Engineer: The target is the chaperone NapD from Pseudomonadota: MNIASLVVRAKPEDFAVVHDFLKQVPGVEVQGESLETGRIVVTVEDGEGWSVTDSILKVNLGPRVQGVTLAYEYTDEGLENLEA

The starting binder is a nanobody of 121 residues: EVQLLESGGGLVQPGGSLRLSCAASGFTFSNVEMSWVRQAPGKGPEWVSGIMKKTGRTYYADSVKGRFTISRDNSKNTLYLQMNSLRAEDTAVYYCAKINYDKGGVIRLYRGQGTLVTVSS

This is the structural model for those sequences.
């Protein structure tokens, strides 16, 4: 199982659009947000038919997403470093 | 300098096939997970397929499952996309892509110039 924590940046007025998009990305769960800083914290976990890396790419391509920062990654299968 | 160079696009009839290639340089290709992304005219970019560096496991968007096959040849630093049973909605510029993380973990998407695939009668 591989998991990553991401900080997604967006304008506060775009949070509704970004949230709707994030709900569609496999393995992504919203963990918190700050309208003041324009940040949404999500976790991404791999699963059947998707990978953490592919879902991170999808998040980065999302509408109204200004940027994405990888905050943490962990794998308990094979102890793999997901950083390239 | 990271360089990705896509090729193999062209005009093809519905139901036809094309094989795209992506020549990679400026990084250790075998250590990087690679993806294909496409952008149809007037649309935002869409993830198509990905391939893992270690397992070689492949992943596909629902819209292309069963028709497209991603592969890589690490000895030639080349990524491939075999596209079968092409449809008009597959018309797009296709890019090979990789994610980099800069200092502080900021995600950057590198892609090439793209190769145009047109599916039309």
């Amino acid at each position: 199982m591989n998991i990553a924590s991401l900080v997604v940046r967006a304008k506060p007025e775009d949070f509704a659009v970004v949230h709707d998009f994030l709900k569609q990305v496999p393995g992504v769960e919203v963990q918190g947000e700050s309208l003041e800083t324009g940040r949404i914290v999500v976790t991404v976990e791999d699963g059947e038919g998707w990978s953490v890396t592919d879902s991170i790419l999808k998040v980065n391509l999302g509408p109204r997403v200004q940027g994405v920062t990888l905050a943490y990654e962990y794998t308990d299968e094979g102890l793999e470093n997901l950083e390239a | 300098e990271v360089q990705l160079l896509e090729s193999g696009g062209g005009l093809v009839q519905p139901g036809g096939s094309l094989r795209l290639s992506c020549a990679a340089s400026g990084f250790t290709f075998s250590n990087v997970e690679m993806s294909w992304v496409r952008q149809a005219p007037g649309k935002g970019p869409e993830w198509v397929s990905g391939i893992m560096k270690k397992t070689g496991r492949t992943y596909y968007a629902d819209s292309v499952k069963g028709r497209f096959t991603i592969s890589r040849d690490n000895s030639k630093n080349t990524l491939y996309l075999q596209m079968n049973s092409l449809r008009a909605e597959d018309t797009a510029v296709y890019y090979c892509a990789k994610i980099n993380y800069d200092k502080g973990g900021v995600i950057r998407l590198y892609r090439g110039q793209g190769t145009l695939v047109t599916v039309s009668s």

Where do they meet?

Analyst: Counting sequentially along each chain, without antibody numbering, the site centres on the target's helix from Thr53 to Leu61. The binder covers it with framework residues Val37, Pro45 and Trp47, CDR1 residue Glu33, and CDR3 residues Ile99, Ile107 and Leu109. CDR2 meets the target loop at Gly49 to Ser51, while CDR3 pairs backbone to backbone with the target strand at Val68 and Leu70. All structures and binding effects here are computed predictions, not measurements.

Engineer: The binder's Ile99 rests against target Ile56 and Leu57. What does Ile99→Thr do?

Analyst: Computed binding goes down. The mutant has no reliable pose, so I can only infer that a shorter, polar side chain suits this hydrophobic patch poorly.

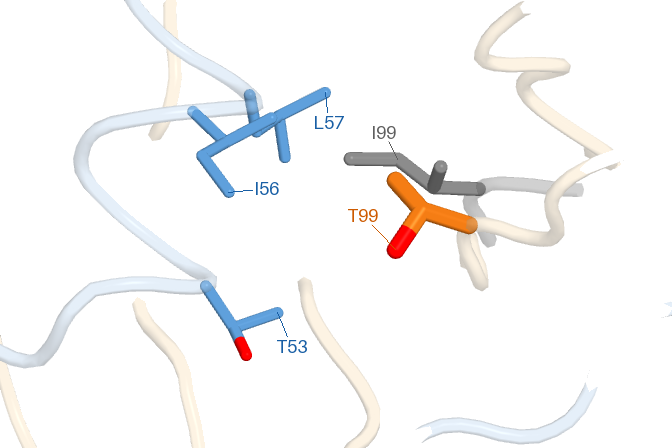
Ile99→Thr, with the old side chain gray, the new one orange, and target Thr53, Ile56 and Leu57 blue. In every panel, a dashed line is a polar contact in that particular model; a bond that most other predictions lack is treated as absent in the text.

Engineer: And Ile99→Met, against the same patch?

Analyst: The score is about level, so isoleucine stays. Methionine keeps both contacts, reaches target Thr53 and makes a backbone hydrogen bond to Asn81, while binder Ile107 loses Ile56. Another large hydrophobic residue seems acceptable.

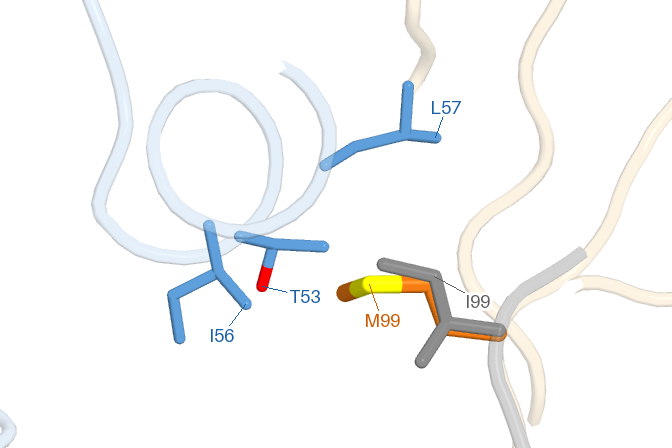
Ile99→Met beside target Thr53, Ile56 and Leu57.

Engineer: What about Lys53→Leu/Ile107→Thr? Lys53 in CDR2 has no steady partner, while Ile107 touches target Ile56, Asn60 and Val68.

Analyst: Computed binding hardly moves, and neither mutation is kept. Leu53 finds no partner either. Thr107 retains Ile56 and the backbone pairing, and adds hydrogen bonds to Asn60 and the Val68 backbone, which may offset the lost packing.

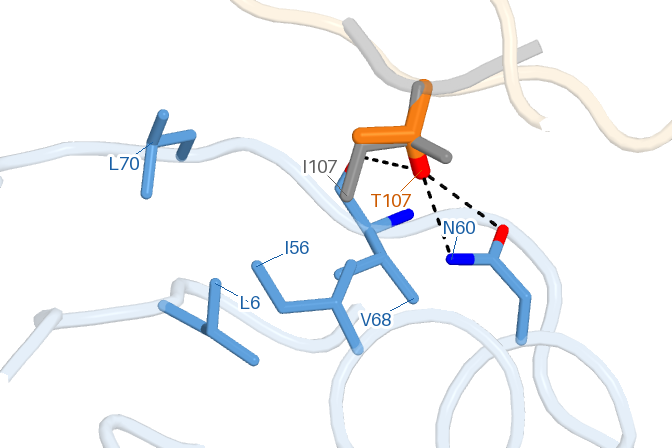
Ile107→Thr among target Ile56, Asn60, Val68 and Leu70.

Engineer: Tyr101 in CDR3 lies against target Leu70. How does Tyr101→Thr fare?

Analyst: It is expected to be a stronger binder and becomes the running best. Threonine still touches Leu70, and binder Ile99 now reaches target Thr53. Perhaps removing the ring lets the loop settle closer.

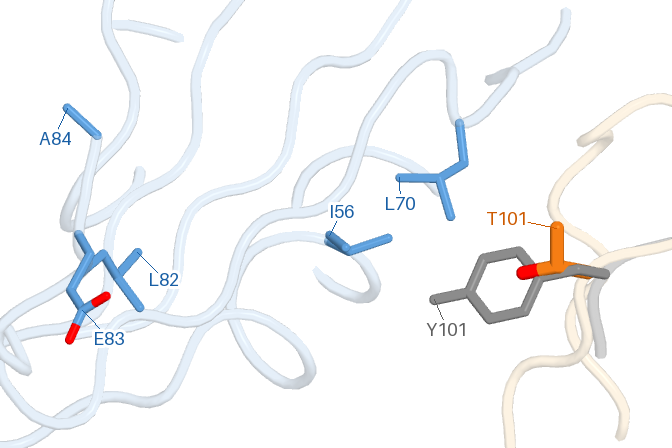
Tyr101→Thr with target Ile56, Leu70 and Leu82.

Engineer: Building on that, what does Lys53→Ala do, given that the lysine holds nothing steadily?

Analyst: Computed binding goes up, so Ala53 joins the running best. Its backbone hydrogen-bonds to Glu80 in the target's C-terminal tail, which a small side chain may allow to approach. The gain comes even though binder Glu33 loses its hydrogen bond to target Thr53 and now sits near the like charge of Glu80.

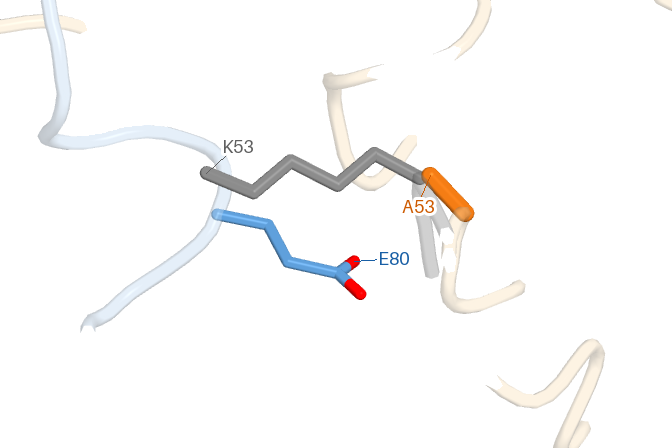
Lys53→Ala near target Glu80.

Engineer: Thr101 touches target Leu70. What happens with Thr101→Phe?

Analyst: That mutant is inferior by the score. The ring contacts target Ile56, Leu70, Asn81 and Leu82, but binder Ile99 loses the contact it has with Leu82 in the running best. As with tyrosine, an aromatic ring probably crowds this spot.

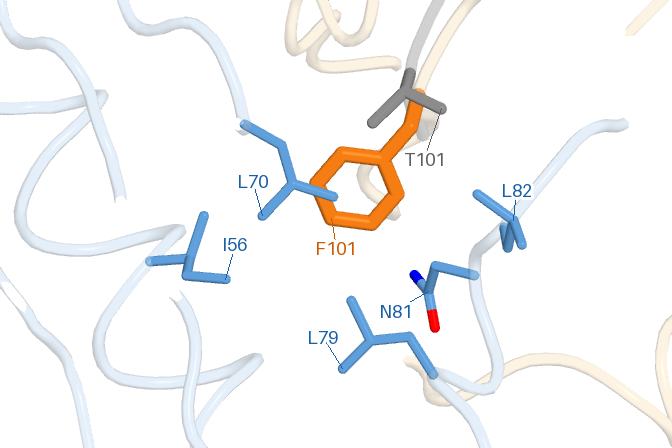
Thr101→Phe among target Ile56, Leu70, Asn81 and Leu82.

Engineer: Consider Glu33→Ser/Arg108→Tyr. Glu33 now hydrogen-bonds to target Ser51 and leans on Thr53, close to Asp54 and Glu80. Arg108 in CDR3 has no lasting contact.

Analyst: Computed binding goes down sharply. Ser33 only grazes Thr53, and Tyr108 only grazes target Asn60. New framework contacts form with the helix, but binder Met52, Ala53 and Lys54 all let go of Glu80. That loss may explain the drop, though I cannot assign it to either mutation.

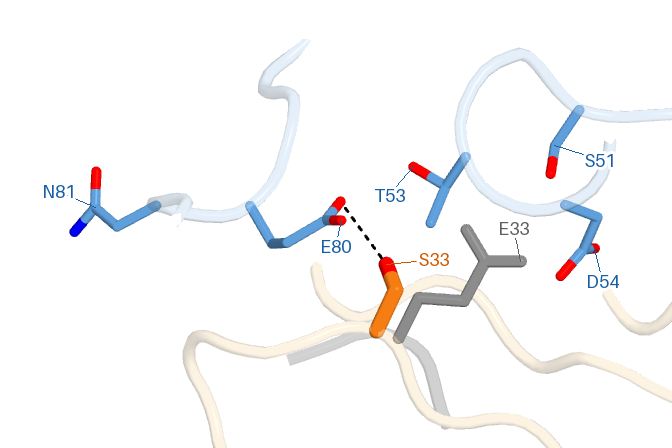
Glu33→Ser with target Ser51, Thr53, Asp54 and Glu80.

Engineer: And Met34→Phe/Ile99→Val? Met34 in CDR1 makes no steady contact, whereas Ile99 touches target Thr53, Ile56, Leu57 and Leu82.

Analyst: This is expected to be a much weaker binder, and no dependable pose emerges. Valine may be too short, or phenylalanine may disturb the nanobody's core, but there are no contacts to decide between them.

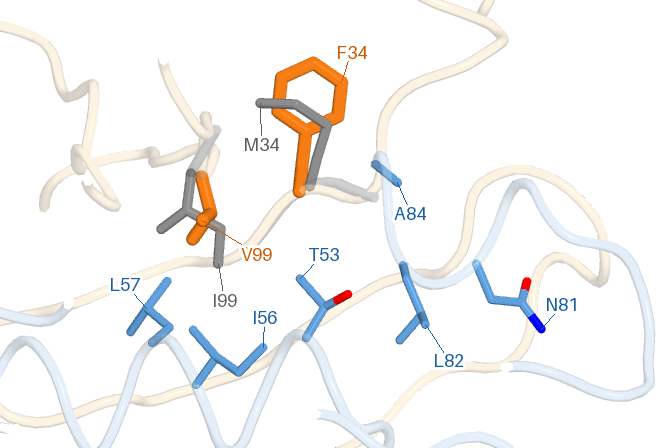
Met34→Phe/Ile99→Val with target Thr53, Ile56, Leu57 and Leu82.

Engineer: What does Ile99→Thr do alone, now that the isoleucine has those partners?

Analyst: It is far inferior by the score. Threonine keeps target Leu57 and hydrogen-bonds to Asn81, but gives up the other packing, and binder Ile107 loses target Asn60. A polar bond apparently cannot replace hydrophobic bulk between helix and tail.

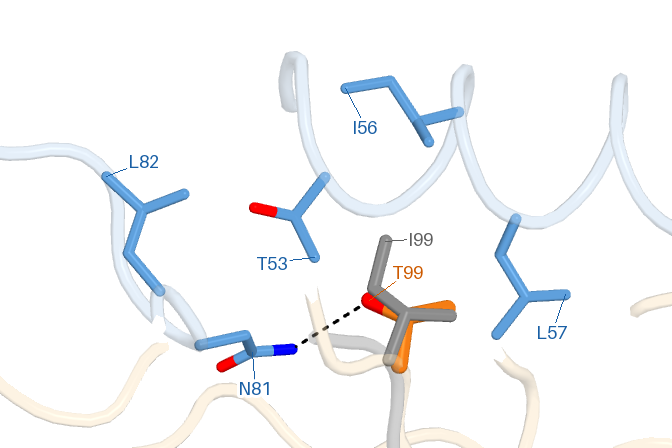
Ile99→Thr among target Thr53, Ile56, Leu57, Asn81 and Leu82.

Engineer: How about Glu33→Asp/Met52→Trp? Glu33 bonds to target Ser51, and Met52 in CDR2 rests on Glu80.

Analyst: Computed binding goes down a long way. The pose shifts, with Asp33 bonding to target Thr53 and Trp52 to Ser51. CDR2 loses its hold on Glu80, and binder Ile99 loses Leu82. Either the shorter acid or the bulky ring could be dislodging the tail.

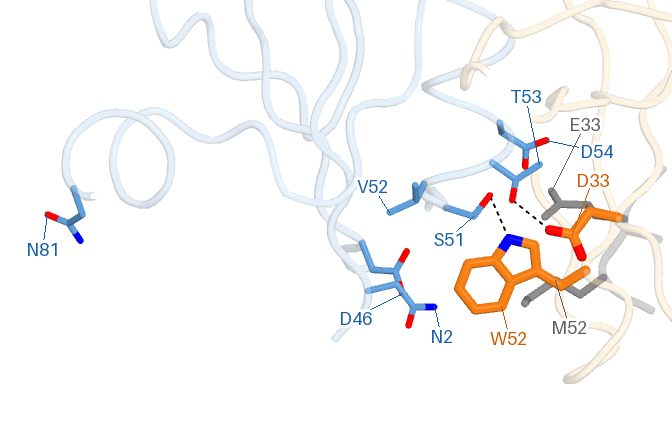
Glu33→Asp/Met52→Trp beside target Ser51, Thr53 and Asp54.

Engineer: Take Tyr59→Phe/Asn100→Gly. Tyr59 in CDR2 covers target Gly49, Trp50 and Ser51, and Asn100 in CDR3 just brushes Leu82.

Analyst: The mutant is far superior by the score, and both mutations enter the running best. Phe59 covers the same loop, while Gly100 lightly touches target Leu82, Glu83 and Ala84. Binder Asn31, Lys98 and Thr101 gain hydrogen bonds to the backbones of Asn81, Glu83 and Leu82, respectively. Glycine plausibly makes room for the tail, though this pair alone cannot establish that.

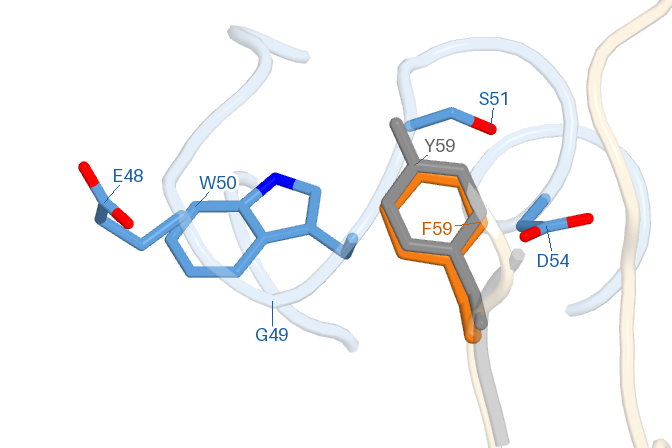
Tyr59→Phe against target Gly49, Trp50 and Ser51.

Engineer: With Gly100 only skimming the tail, what does Gly100→Met give?

Analyst: It is expected to be a weaker binder. Methionine contacts target Ala84, but binder Tyr110 loses that residue, and Asn31 loses its backbone bond to target Asn81. A long side chain seems to obstruct the tail.

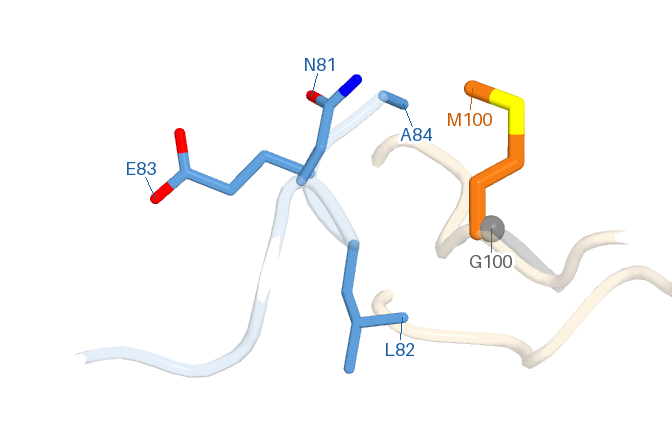
Gly100→Met alongside target Asn81, Leu82, Glu83 and Ala84.

Engineer: And Phe59→Tyr/Ile107→Val? Phe59 lies over target Gly49 to Ser51, and Ile107 meets Ile56, Asn60 and Val68.

Analyst: Computed binding is essentially unchanged, and the running best stands. Both positions keep their contacts. Unless the effects cancel, the hydroxyl at 59 matters little, which points toward Gly100 as the source of the earlier gain.

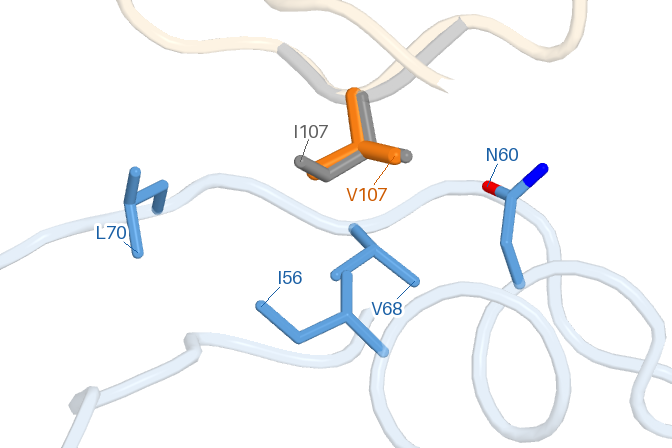
Ile107→Val among target Ile56, Asn60, Val68 and Leu70.

Engineer: In CDR3, Leu109 touches target Leu57 and Tyr110 touches Ala84. What comes of Leu109→Ile/Tyr110→Ile?

Analyst: By the score, it is inferior. Ile109 spreads across target Leu57, Asn60 and Leu61, Ile110 contacts Leu82 instead of Ala84, and binder Met52 loses Glu80. The tail may be seated less well, but neither mutation can be singled out.

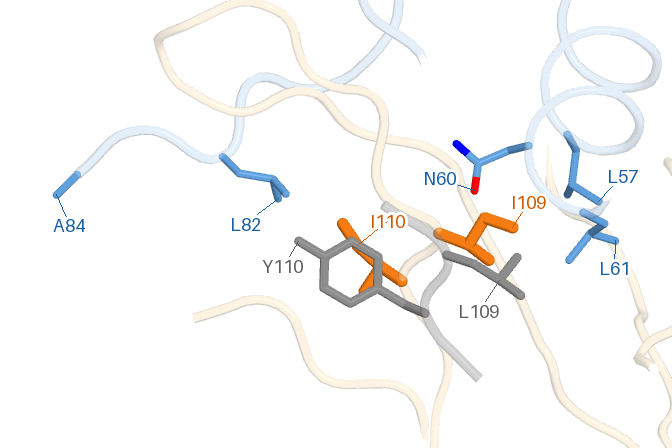
Leu109→Ile/Tyr110→Ile with target Leu57, Asn60, Leu61, Leu82 and Ala84.

Engineer: What about Ala53→Ser/Thr101→Leu? Ala53 bonds through its backbone to target Glu80. Thr101 touches Leu70 and pairs with the backbones of Leu82 and Ala84.

Analyst: The score stays about the same, so neither is adopted. Serine adds a hydrogen bond to Glu80. Leucine keeps Leu70 and adds packing against Leu82, but loses the Ala84 bond. Position 101 appears to tolerate an aliphatic side chain better than a ring.

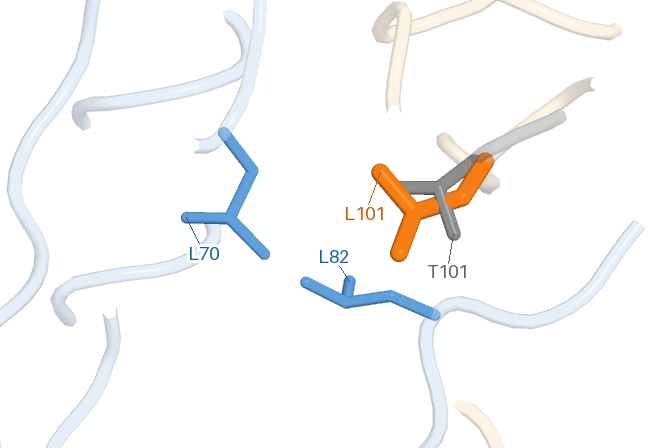
Thr101→Leu beside target Leu70 and Leu82.

Engineer: Leu109 sits on target Leu57. How does Leu109→Asn compare?

Analyst: Computed binding goes down. Asparagine leaves Leu57 and hydrogen-bonds to target Asn60, as does the backbone of binder Ile107. Those bonds probably fail to repay the lost hydrophobic contact.

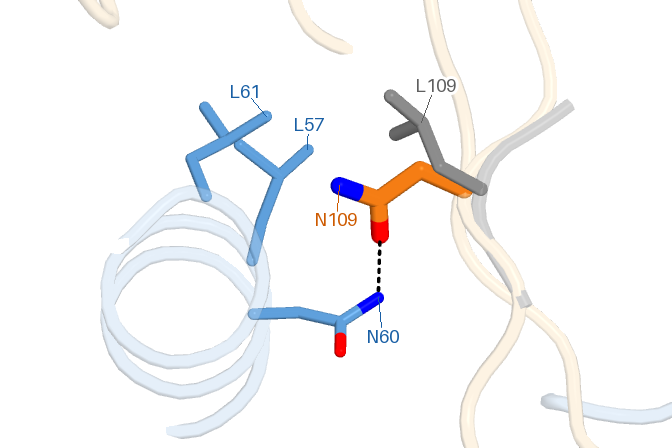
Leu109→Asn near target Leu57, Asn60 and Leu61.

Engineer: Glu33 bonds to target Ser51 and lies near the acidic Asp54 and Glu80. What does Glu33→Arg do?

Analyst: A much weaker binder is expected. The pose shifts as arginine forms a salt bridge with target Glu77 and hydrogen bonds to Thr53 and Thr75. Binder Met52 and Ala53 switch from Glu80 to Glu77, and Asn31 loses target Asn81. Together with the serine and aspartate mutants, this suggests that glutamate supports the tail's arrangement despite the nearby like charges.

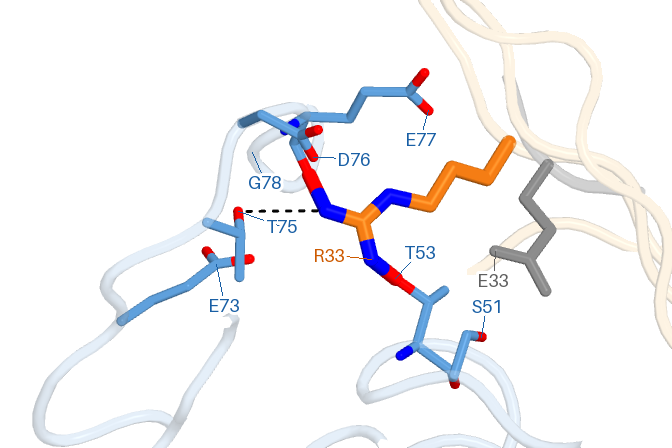
Glu33→Arg with target Ser51, Thr53, Thr75 and Glu77.

Engineer: And Gly100→Ala, where glycine brushes target Leu82 to Ala84?

Analyst: Computed binding holds about steady, and glycine stays. Alanine nestles against Leu82 and Ala84, while binder Lys98 loses its bond to Glu83. There seems to be room for a methyl group.

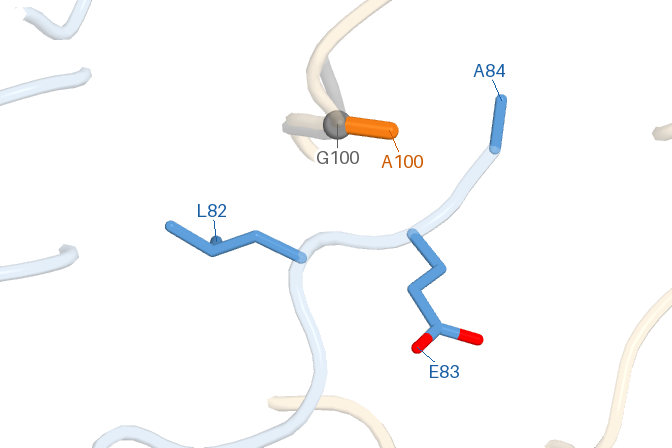
Gly100→Ala alongside target Leu82, Glu83 and Ala84.

Engineer: Val106 in CDR3 makes only glancing contact with target Arg9, Val68 and Thr69. What about Val106→Asp?

Analyst: It roughly ties with the running best and is not kept. Aspartate gains a salt bridge with Arg9 and a hydrogen bond to Thr69, and binder Lys54 pairs with target Glu77. However, binder Asn31 and Tyr110 lose their tail contacts, which may cancel the benefit.

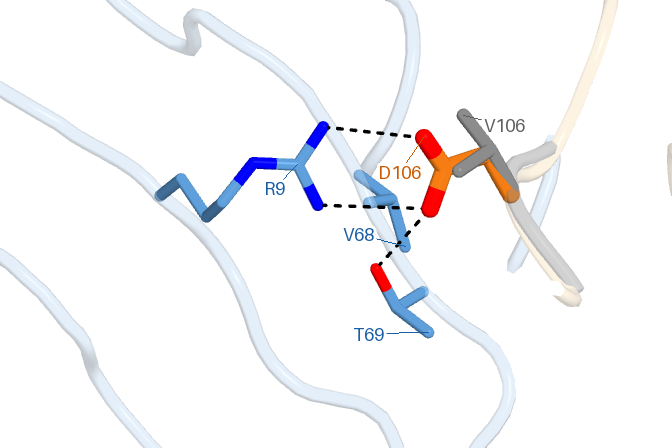
Val106→Asp near target Arg9, Val68 and Thr69.

Engineer: Which design ranks highest overall?

Analyst: The one carrying Lys53→Ala/Tyr59→Phe/Asn100→Gly/Tyr101→Thr. It is far superior to the start by the score, and its interface is predicted with confidence. Its sequence is: EVQLLESGGGLVQPGGSLRLSCAASGFTFSNVEMSWVRQAPGKGPEWVSGIMAKTGRTFYADSVKGRFTISRDNSKNTLYLQMNSLRAEDTAVYYCAKIGTDKGGVIRLYRGQGTLVTVSS

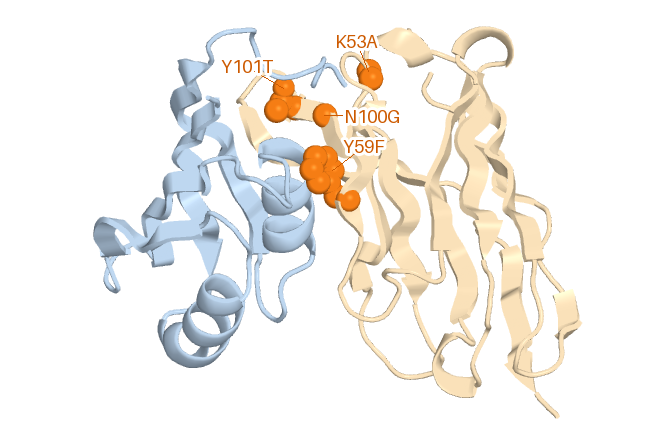
The whole final complex, with the target pale blue, the binder pale orange, and side chains that differ from the start as orange spheres.

Engineer: So what does this target want from a binder?

Analyst: The predictions favor hydrophobic cover for the target helix, supplied by binder Val37, Pro45 and Trp47, isoleucine or methionine at 99, and leucine at 109. Either phenylalanine or tyrosine at 59 serves for the neighbouring loop. Binder Gly105 and Ile107 pair with the target strand through their backbones, and 107 appears to accept valine or threonine too.

They also favor leaving room for the target's tail, Glu80 to Ala84, to form backbone hydrogen bonds. On the binder, that means a small residue at 53, glycine or alanine at 100, a nonaromatic residue such as threonine at 101, and glutamate retained at 33. They disfavor polar replacements at 99 and 109, a long side chain at 100, rings at 101, and new contacts that come at the cost of displacing the tail.